# Substitutions in a nanobody against [ribosomal protein bS18]-alanine N-acetyltransferase

The target was [ribosomal protein bS18]-alanine N-acetyltransferase from Pseudomonadota.

Target sequence: MSAVFEVRHSLRPMLETDLPRIHRIEQASYDYPWSLGNFTDSLRTGYCMWVREAEGEVVGYYAMAAAAGEAHLLNLTIAPLWRRHGLGRDLLRHCLERACDHRAENLFLEVRTSNTAAIELYRSSGFVDLAVRRAYYPSRVGREDALVMKKDLMC

Starting nanobody, numbered sequentially along the chain: QVQLVETGGGLVQAGGSLRLSCVASGGTFNFFYMGWFRQAPGKERDFVAGINLLTDNTYYQDSVKGRFTISRDNAKNTVYLQMNSLKPEDTAVYYCKAGGLNLLFKGSRYDVWGRGTLVTVSS

In silico complex, binder last:
């Protein structure tokens, strides 16, 4: 069995039939989750949408938009019971490879400043802080800042 | 909360020009992208032009490249769309959008939309 086959067997394009499971993971993961409609619209718009499978079920996913030499990571999520096993880093690596397939020169993302785990993942993956968007996200006690991060892609 | 107000729409003959303005007001201007979308009768809202406010990179739908130019004035929290060599197929309501990193596509629920301004291009 080749290493290429083993690396790729758990990652595949997202299908509309995945959305009930994905939406359950999303709702369990965030105080302000994407709606089912947000996922549906993203698929139908043609965003780069992928799922990670493990043990016969979806355990992670991402959404990326790419156009005009830029890519934007819109959502990257690992199911709660599967976190801290390196799956987030693996999924991000796959996303970076797909951004290069789309000829992106940069990958941008925004993240809640309170999401220290995601920020650690992104910084250790070569993203740098670019800007802070104050009071961008809703929160339980008002609004929360967004950190904008960028990675220059060496494709 | 930030509001976007578009101005500059109207009736123009084919081959003519219009300049649309989008002024952001009513809050802290904290957006990464601004851009223009348009909606012709019976059609979905389509991307026209956008600008990344962090890099000044600009983006255009293929059908408007070379005819339309997006620009900004940060001091006035304003984005402009200069539309030259207008064609009847450019007839639409033009909407300004400000938002996060997915400005090039419709979709983010944290984005702000203007009310739109009608552009009519007569033959």
């Amino acid at each position: 069995m080749s290493a290429v086959f083993e690396v790729r067997h758990s990652l595949r394009p997202m299908l509309e039939t995945d959305l009930p499971r994905i939406h359950r993971i999303e709702q369990a993961s965030y105080d302000y989750p994407w709606s089912l409609g947000n996922f549906t619209d993203s698929l139908r718009t043609g965003y780069c949408m992928w799922v990670r499978e493990a043990e016969g079920e979806v355990v992670g996913y991402y959404a990326m938009a790419a156009a005009a030499g830029e890519a934007h990571l819109l959502n990257l999520t690992i199911a709660p019971l599967w976190r801290r096993h390196g799956l987030g880093r693996d999924l991000l690596r796959h996303c970076l490879e797909r951004a290069c397939d789309h000829r992106a020169e940069n990958l941008f993302l925004e993240v809640r400043t309170s999401n220290t785990a995601a920020i650690e993942l992104y910084r250790s993956s070569g993203f740098v802080d670019l800007a802070v968007r104050r009071a961008y996200y809703p929160s339980r006690v008002g609004r929360e800042d967004a950190l904008v991060m960028k990675k220059d892609l060496m494709c | 909360q930030v509001q976007l107000v578009e101005t500059g729409g109207g009736l123009v003959q084919a081959g003519g020009s219009l300049r649309l303005s989008c002024v952001a007001s009513g809050g802290t201007f904290n957006f990464f992208y601004m851009g223009w979308f348009r909606q012709a009768p019976g059609k979905e809202r389509d991307f026209v032009a956008g600008i990344n406010l962090l890099t000044d990179n600009t983006y255009y739908q293929d059908s408007v490249k070379g005819r339309f130019t997006i620009s900004r004035d940060n001091a006035k929290n304003t984005v402009y769309l200069q539309m030259n060599s207008l064609k009847p197929e450019d007839t639409a309501v033009y909407y300004c959008k400000a938002g996060g990193l997915n400005l090039l596509f419709k979709g983010s629920r944290y984005d702000v939309w203007g009310r739109g301004t009608l552009v009519t291009v007569s033959s």

All structures and binding outcomes here are computational predictions, not experimental measurements.

## N to R at position 57, L to I at position 101, Y to G at position 110

This mutant ranked lower than the starting design, which remained the incumbent. Originally, N57 in CDR2 hydrogen-bonded to target E70, while in CDR3, L101 lay against target H72 and F108 and Y110 against target Y136. The mutant could not be placed reliably on the target, so the cost of each substitution was unknown.

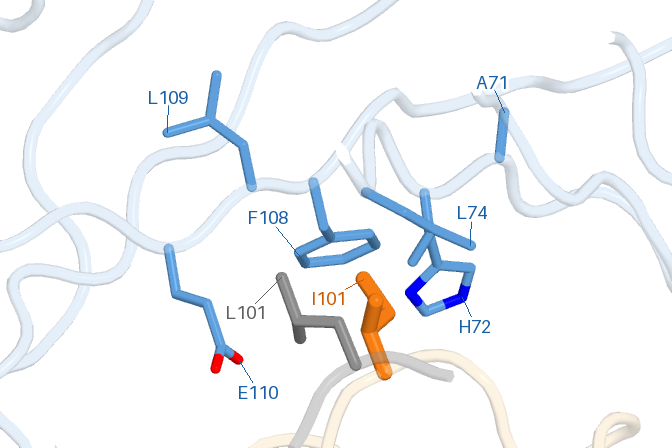
L to I at position 101, overlaid on the earlier pose near target H72, F108 and E110, with the old side chain gray, the new one orange and target residues blue. These views use one predicted model apiece and draw its polar contacts as dashes; the discussion ignores those that don't recur across predictions.

## N to Q at position 30, Y to H at position 33, N to K at position 52

The calculation disfavored this combination. In the incumbent, CDR1 residue N30 hydrogen-bonded to the backbone of target R134, and both Y33 (CDR1) and N52 (CDR2) to target E70. Lysine might seem a natural partner for that glutamate, but no trustworthy pose emerged to show such a pairing.

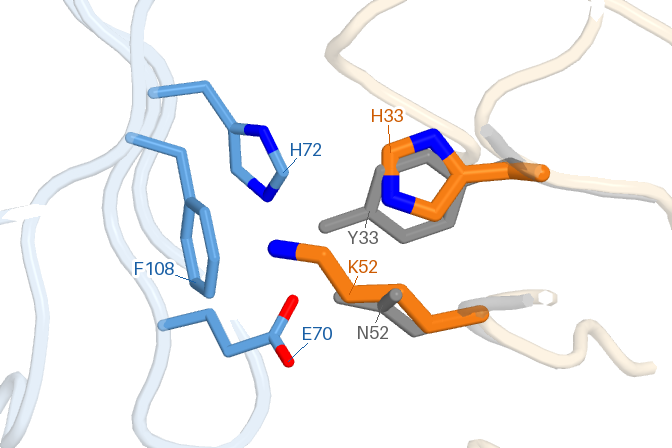
N to K at position 52 and Y to H at position 33, overlaid on the earlier pose near target E70 and H72.

## G to L at position 99, D to T at position 111

The pair made a poorer predicted binder. Both original CDR3 residues only grazed target Y136, and the mutant's placement was uncertain, so contacts offered no explanation. Replacing a glycine and removing a charge may have disturbed the loop itself.

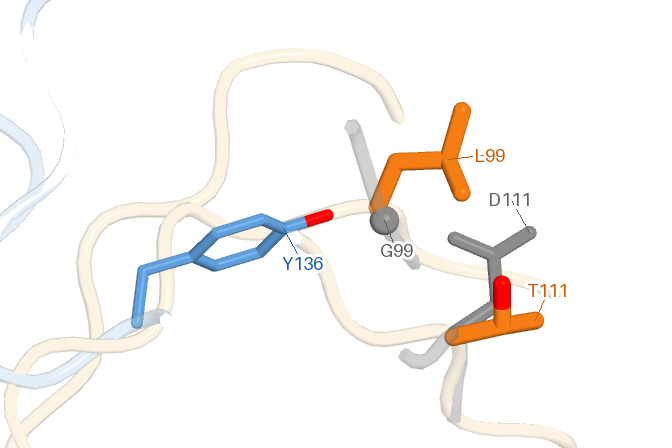
G to L at position 99 and D to T at position 111, overlaid on the earlier pose beside target Y136.

## F to Y at position 32, L to I at position 54, R to V at position 109

These substitutions were predicted to diminish binding. The binder's F32 had rested against target E110, R133 and V148, its L54 against target L130, and its R109 had hydrogen-bonded to the target backbone. Without a dependable model of the mutant complex, no single substitution could be blamed.

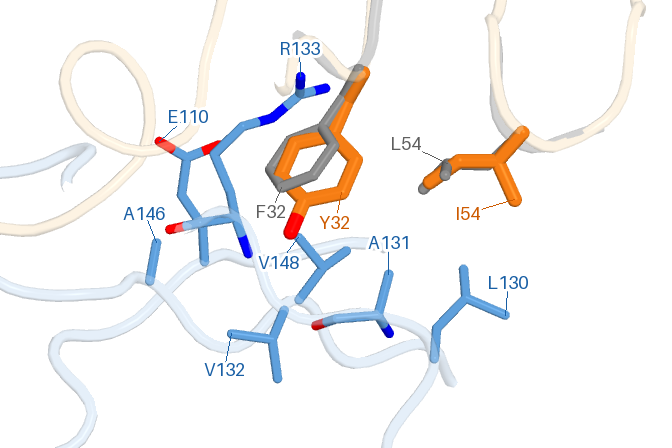
F to Y at position 32 and L to I at position 54, overlaid on the earlier pose near target E110, L130, R133 and V148.

## F to Y at position 31, L to F at position 54, G to N at position 100

The modelled interface improved greatly, and this mutant became the incumbent. In CDR2, F54 extended beyond target L130 to A131 and R133, as a broad ring can on a strand surface. In CDR3, N100 hydrogen-bonded to target R133, where glycine had offered no side chain. Y31 in CDR1 made less contact with that arginine than F31 had.

The pose also shifted. The binder's F32 gained target H72 and F108, while hydrogen bonds from its Y59 to target E70 and its L101 backbone to target H72 disappeared. The credit belonged to the set as a whole.

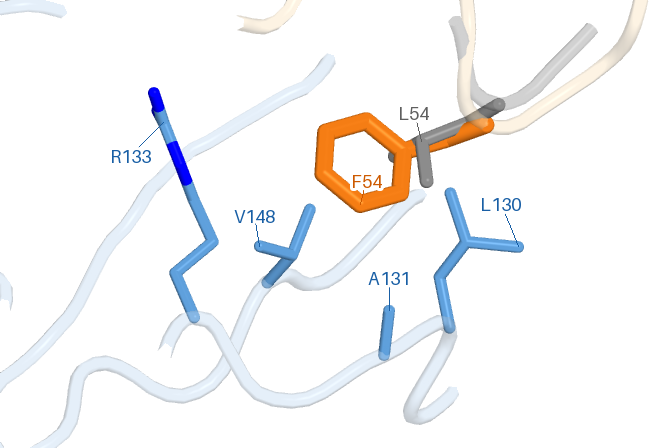
L to F at position 54, with target L130, A131, R133 and V148.

## T to A at position 55, Y to N at position 110

This mutant ranked higher and was carried forward. A55 in CDR2 touched target F108, as threonine had, and neither the incumbent's Y110 nor the new N110 held a lasting target contact. Nearby, binder R109 gained a salt bridge to target D41. Any benefit may have been indirect, and the two substitutions were not separated.

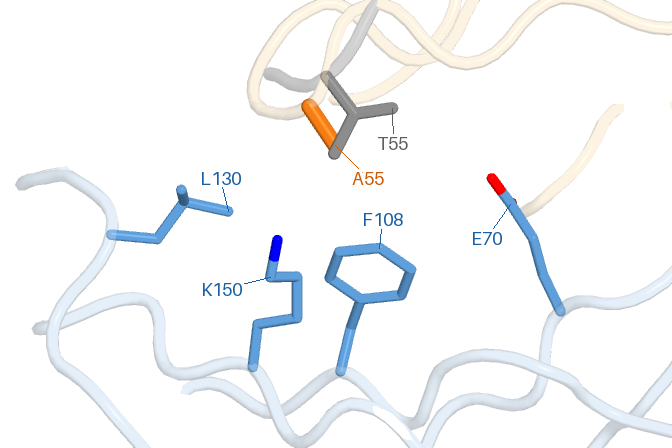
T to A at position 55, with target E70, F108 and L130.

## N to I at position 52, F to V at position 105

Predicted binding fell sharply. Binder I52 leaned on target F108 but could not replace asparagine's hydrogen bond to target E70. In CDR3, the smaller V105 touched target Y47 and gave up the A65 to A67 stretch that phenylalanine had covered. The pose moved, and binder N30 and F32 lost contacts around target R133 and R134.

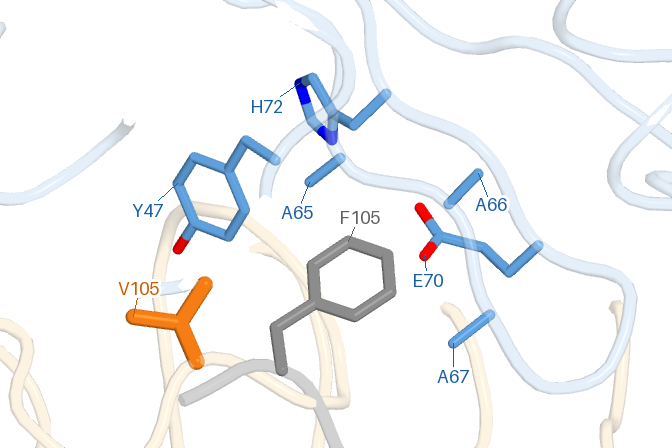
F to V at position 105, with target Y47, A65, A66 and A67.

## F to L at position 32, N to D at position 52

The calculation strongly disfavored this pair and found no convincing pose. Binder F32 had spanned target H72, F108, E110, R133 and V148, a pocket leucine might fill less well. Aspartate would also put a negative charge where binder N52 had bonded to target E70. Either could have contributed.

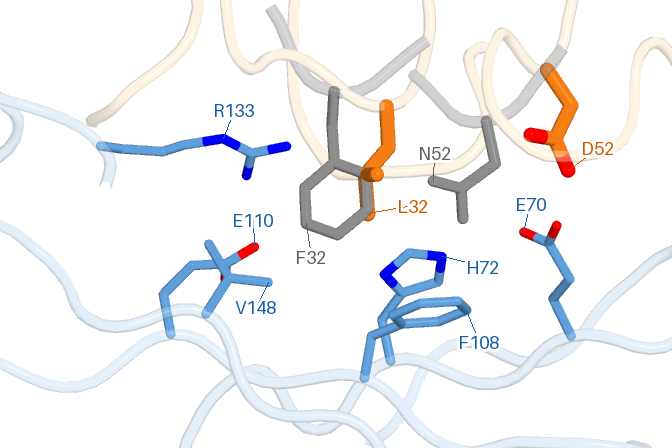
F to L at position 32 and N to D at position 52, with target E70, H72, F108 and R133.

## F to N at position 32

Alone, this substitution produced a much poorer predicted binder. N32 hydrogen-bonded to target E110 and R133 but gave up the ring's broad packing, and binder N52 and N100 lost their bonds to target E70 and R133, respectively. The pocket apparently valued aromatic bulk over polar partners, despite its charged residues.

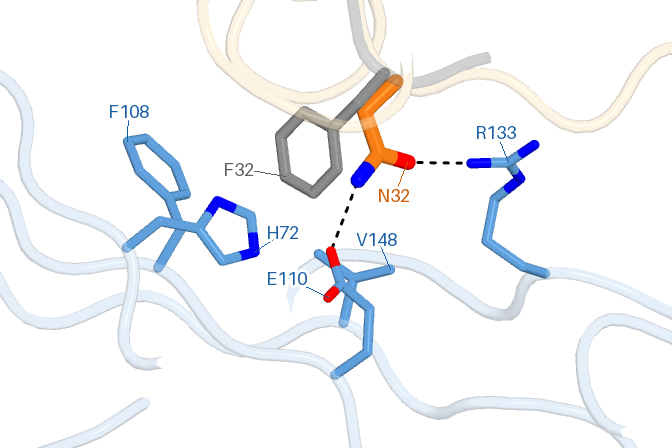
F to N at position 32, with target H72, F108, E110, R133 and V148.

## Y to F at position 59

The mutant ranked lower than the incumbent. In CDR2, F59 kept tyrosine's contact with target A68 and added one with E70, so the contacts did not account for the decline. The missing hydroxyl may have suited the surroundings of that acidic residue, even without a steady hydrogen bond.

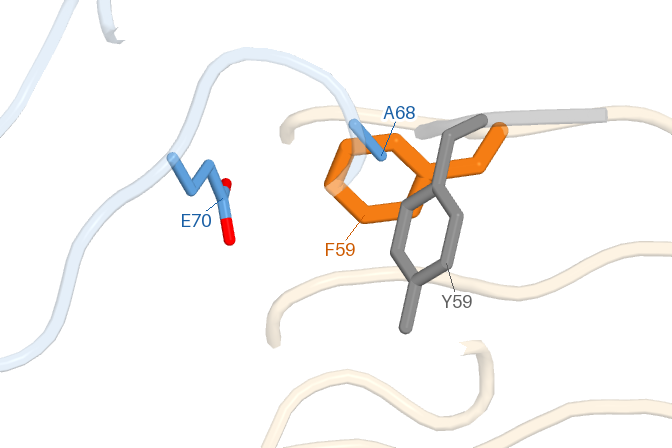
Y to F at position 59, with target A68 and E70.

## N to L at position 100

The modelled interface deteriorated markedly. Leucine is close to asparagine in size, but it could not hydrogen-bond to target R133 and found no stable contact. Binder N30 and F32 also lost their hold on that arginine, suggesting that N100 helped organize the surrounding network.

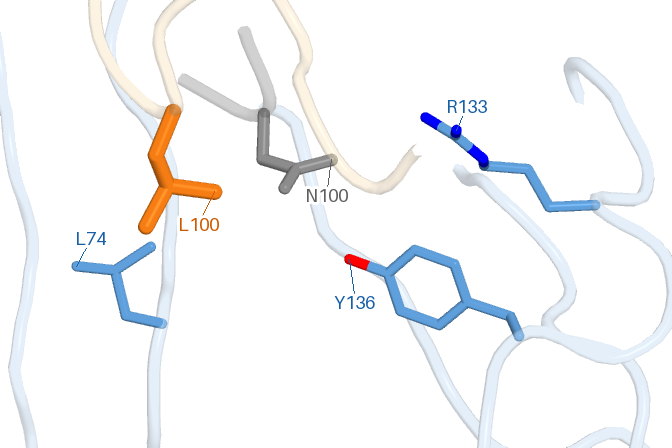
N to L at position 100, with target L74, R133 and Y136.

## N to F at position 102

This CDR3 substitution was predicted to diminish binding substantially. F102 traded a hydrogen bond to target E70 for nonpolar contact with target A67. Binder Y59 picked up a bond to the glutamate, but binder F32 lost target R133. A small polar side chain seemed to fit here better than a ring.

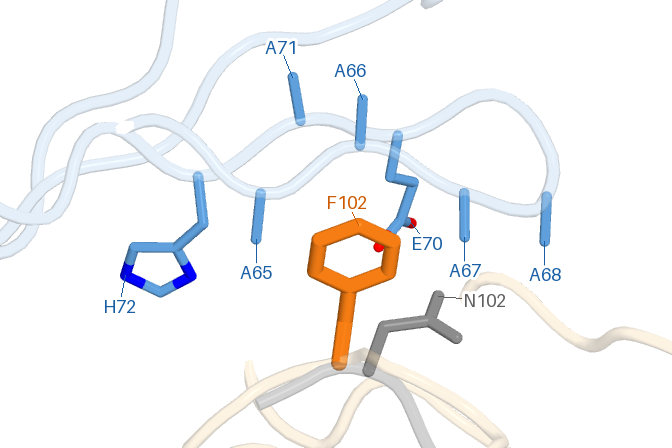
N to F at position 102, with target A67, A68 and E70.

## F to I at position 105

Isoleucine was predicted to boost binding, and the mutant became the incumbent. Binder I105 retained target A65, A66 and A67 and also reached Y47, while binder N102 gained packing and a hydrogen bond to the backbone of target A67. Isoleucine probably matched this nonpolar patch better than a flat ring. The shorter valine had reached only Y47, though alongside another substitution and in a shifted pose.

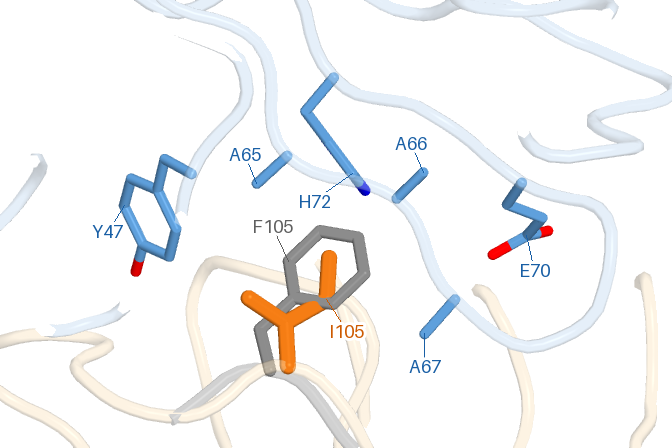
F to I at position 105, with target Y47, A65, A66 and A67.

## F to K at position 54

This mutant ranked far lower. Binder K54 still met target L130 and A131 but lost R133 and V148. A flexible, positively charged chain was probably a poor replacement for a ring on a largely nonpolar surface beside an arginine.

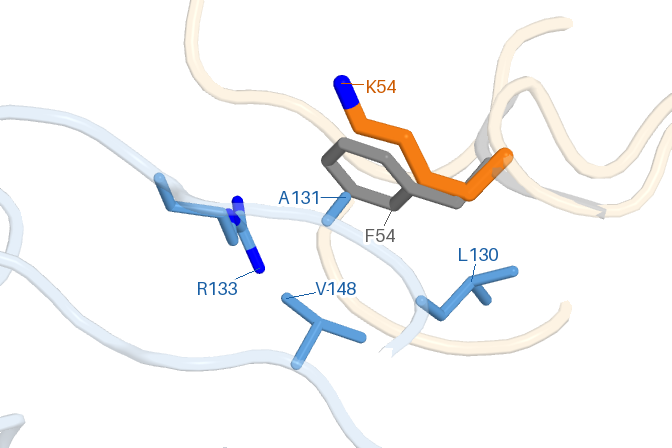
F to K at position 54, with target L130, A131, R133 and V148.

## R to Q at position 109

Predicted binding was essentially unchanged, and the incumbent stayed. Glutamine removed this CDR3 position's salt bridge to target D41 and formed no persistent contact instead. The bridge evidently added little, as is common when water competes for both charges.

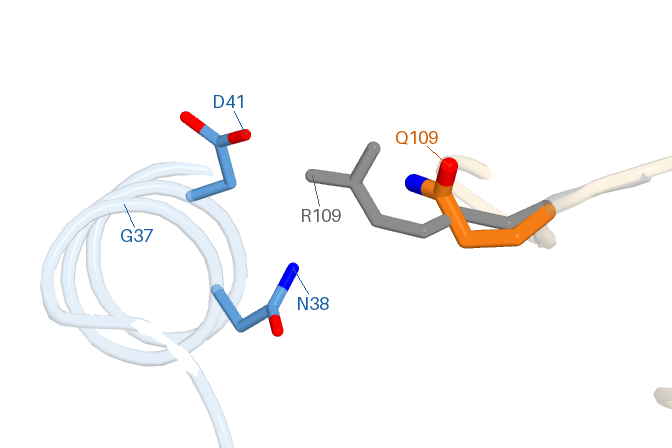
R to Q at position 109, with target G37, N38 and D41.

## Y to R at position 33, N to G at position 102

The pair was heavily disfavored by the calculation. Binder R33 kept tyrosine's contacts with target H72 and formed a salt bridge to E70, but G102 lost asparagine's bonds to target E70 and A67. Binder N57 also let go of the glutamate, and binder N30 of target R134. The new charge pair apparently could not offset the disrupted network.

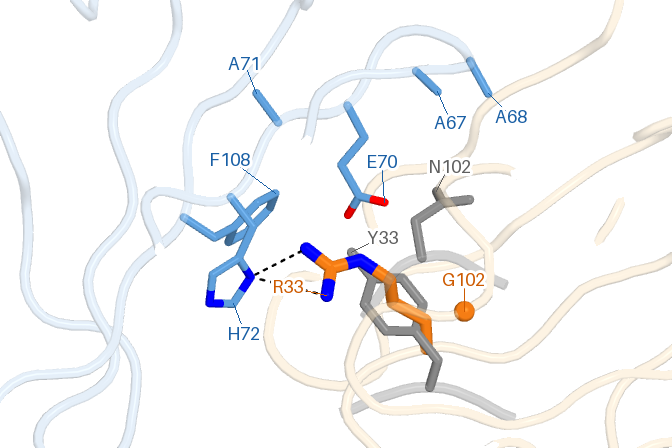
Y to R at position 33 and N to G at position 102, with target A67, E70 and H72.

## N to Y at position 30, F to A at position 32, N to T at position 57

The result was a poorer predicted binder. Y30 kept a backbone hydrogen bond to target R133 and reached Y136, but lost asparagine's other bonds to R133 and R134. Binder A32 left the pocket largely empty, and T57 lacked asparagine's bonds to target E70 and N106. Each loss was a plausible contributor.

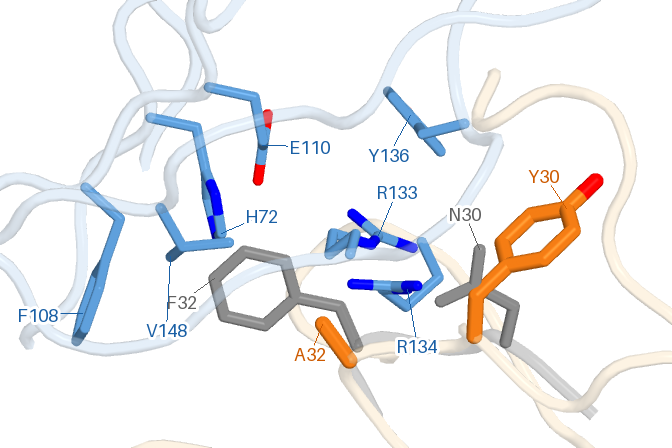
N to Y at position 30 and F to A at position 32, with target F108, R133, R134 and Y136.

## The resulting design and what the target favored

The best design was the incumbent that acquired I105, on top of Y31, F54, N100, A55 and N110. It ranked far higher than the start and had a confidently modelled interface.

Final sequence: QVQLVETGGGLVQAGGSLRLSCVASGGTFNYFYMGWFRQAPGKERDFVAGINLFADNTYYQDSVKGRFTISRDNAKNTVYLQMNSLKPEDTAVYYCKAGNLNLLIKGSRNDVWGRGTLVTVSS

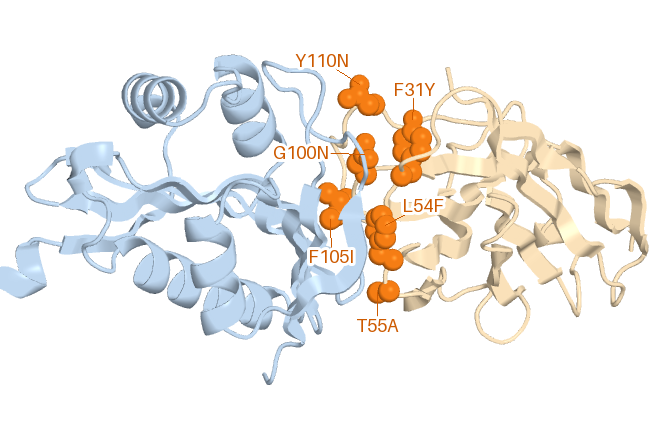
The whole final complex, with the target pale blue, the binder pale orange and side chains differing from the start as orange spheres.

The predictions favored three nonpolar anchors on the binder: an aromatic F32 in the pocket around target H72, F108 and R133, an aromatic F54 over target L130, A131 and V148, and a branched I105 against target Y47 and A65 to A67.

Between those anchors, they favored neutral hydrogen-bonding side chains. Binder N30 and N100 engaged target R133, while Y33, N52, N57 and N102 surrounded target E70. The evidence was most direct for N100 and N102, which were each replaced alone. Tyrosine was preferred to phenylalanine at binder position 59, whereas the R109 salt bridge appeared dispensable.

The calculations argued against asparagine or lysine in place of the rings at binder positions 32 and 54, respectively, and against hydrophobic residues at 100 and 102. Every mutant that introduced a charge beside target E70 also ranked lower, although each carried other substitutions.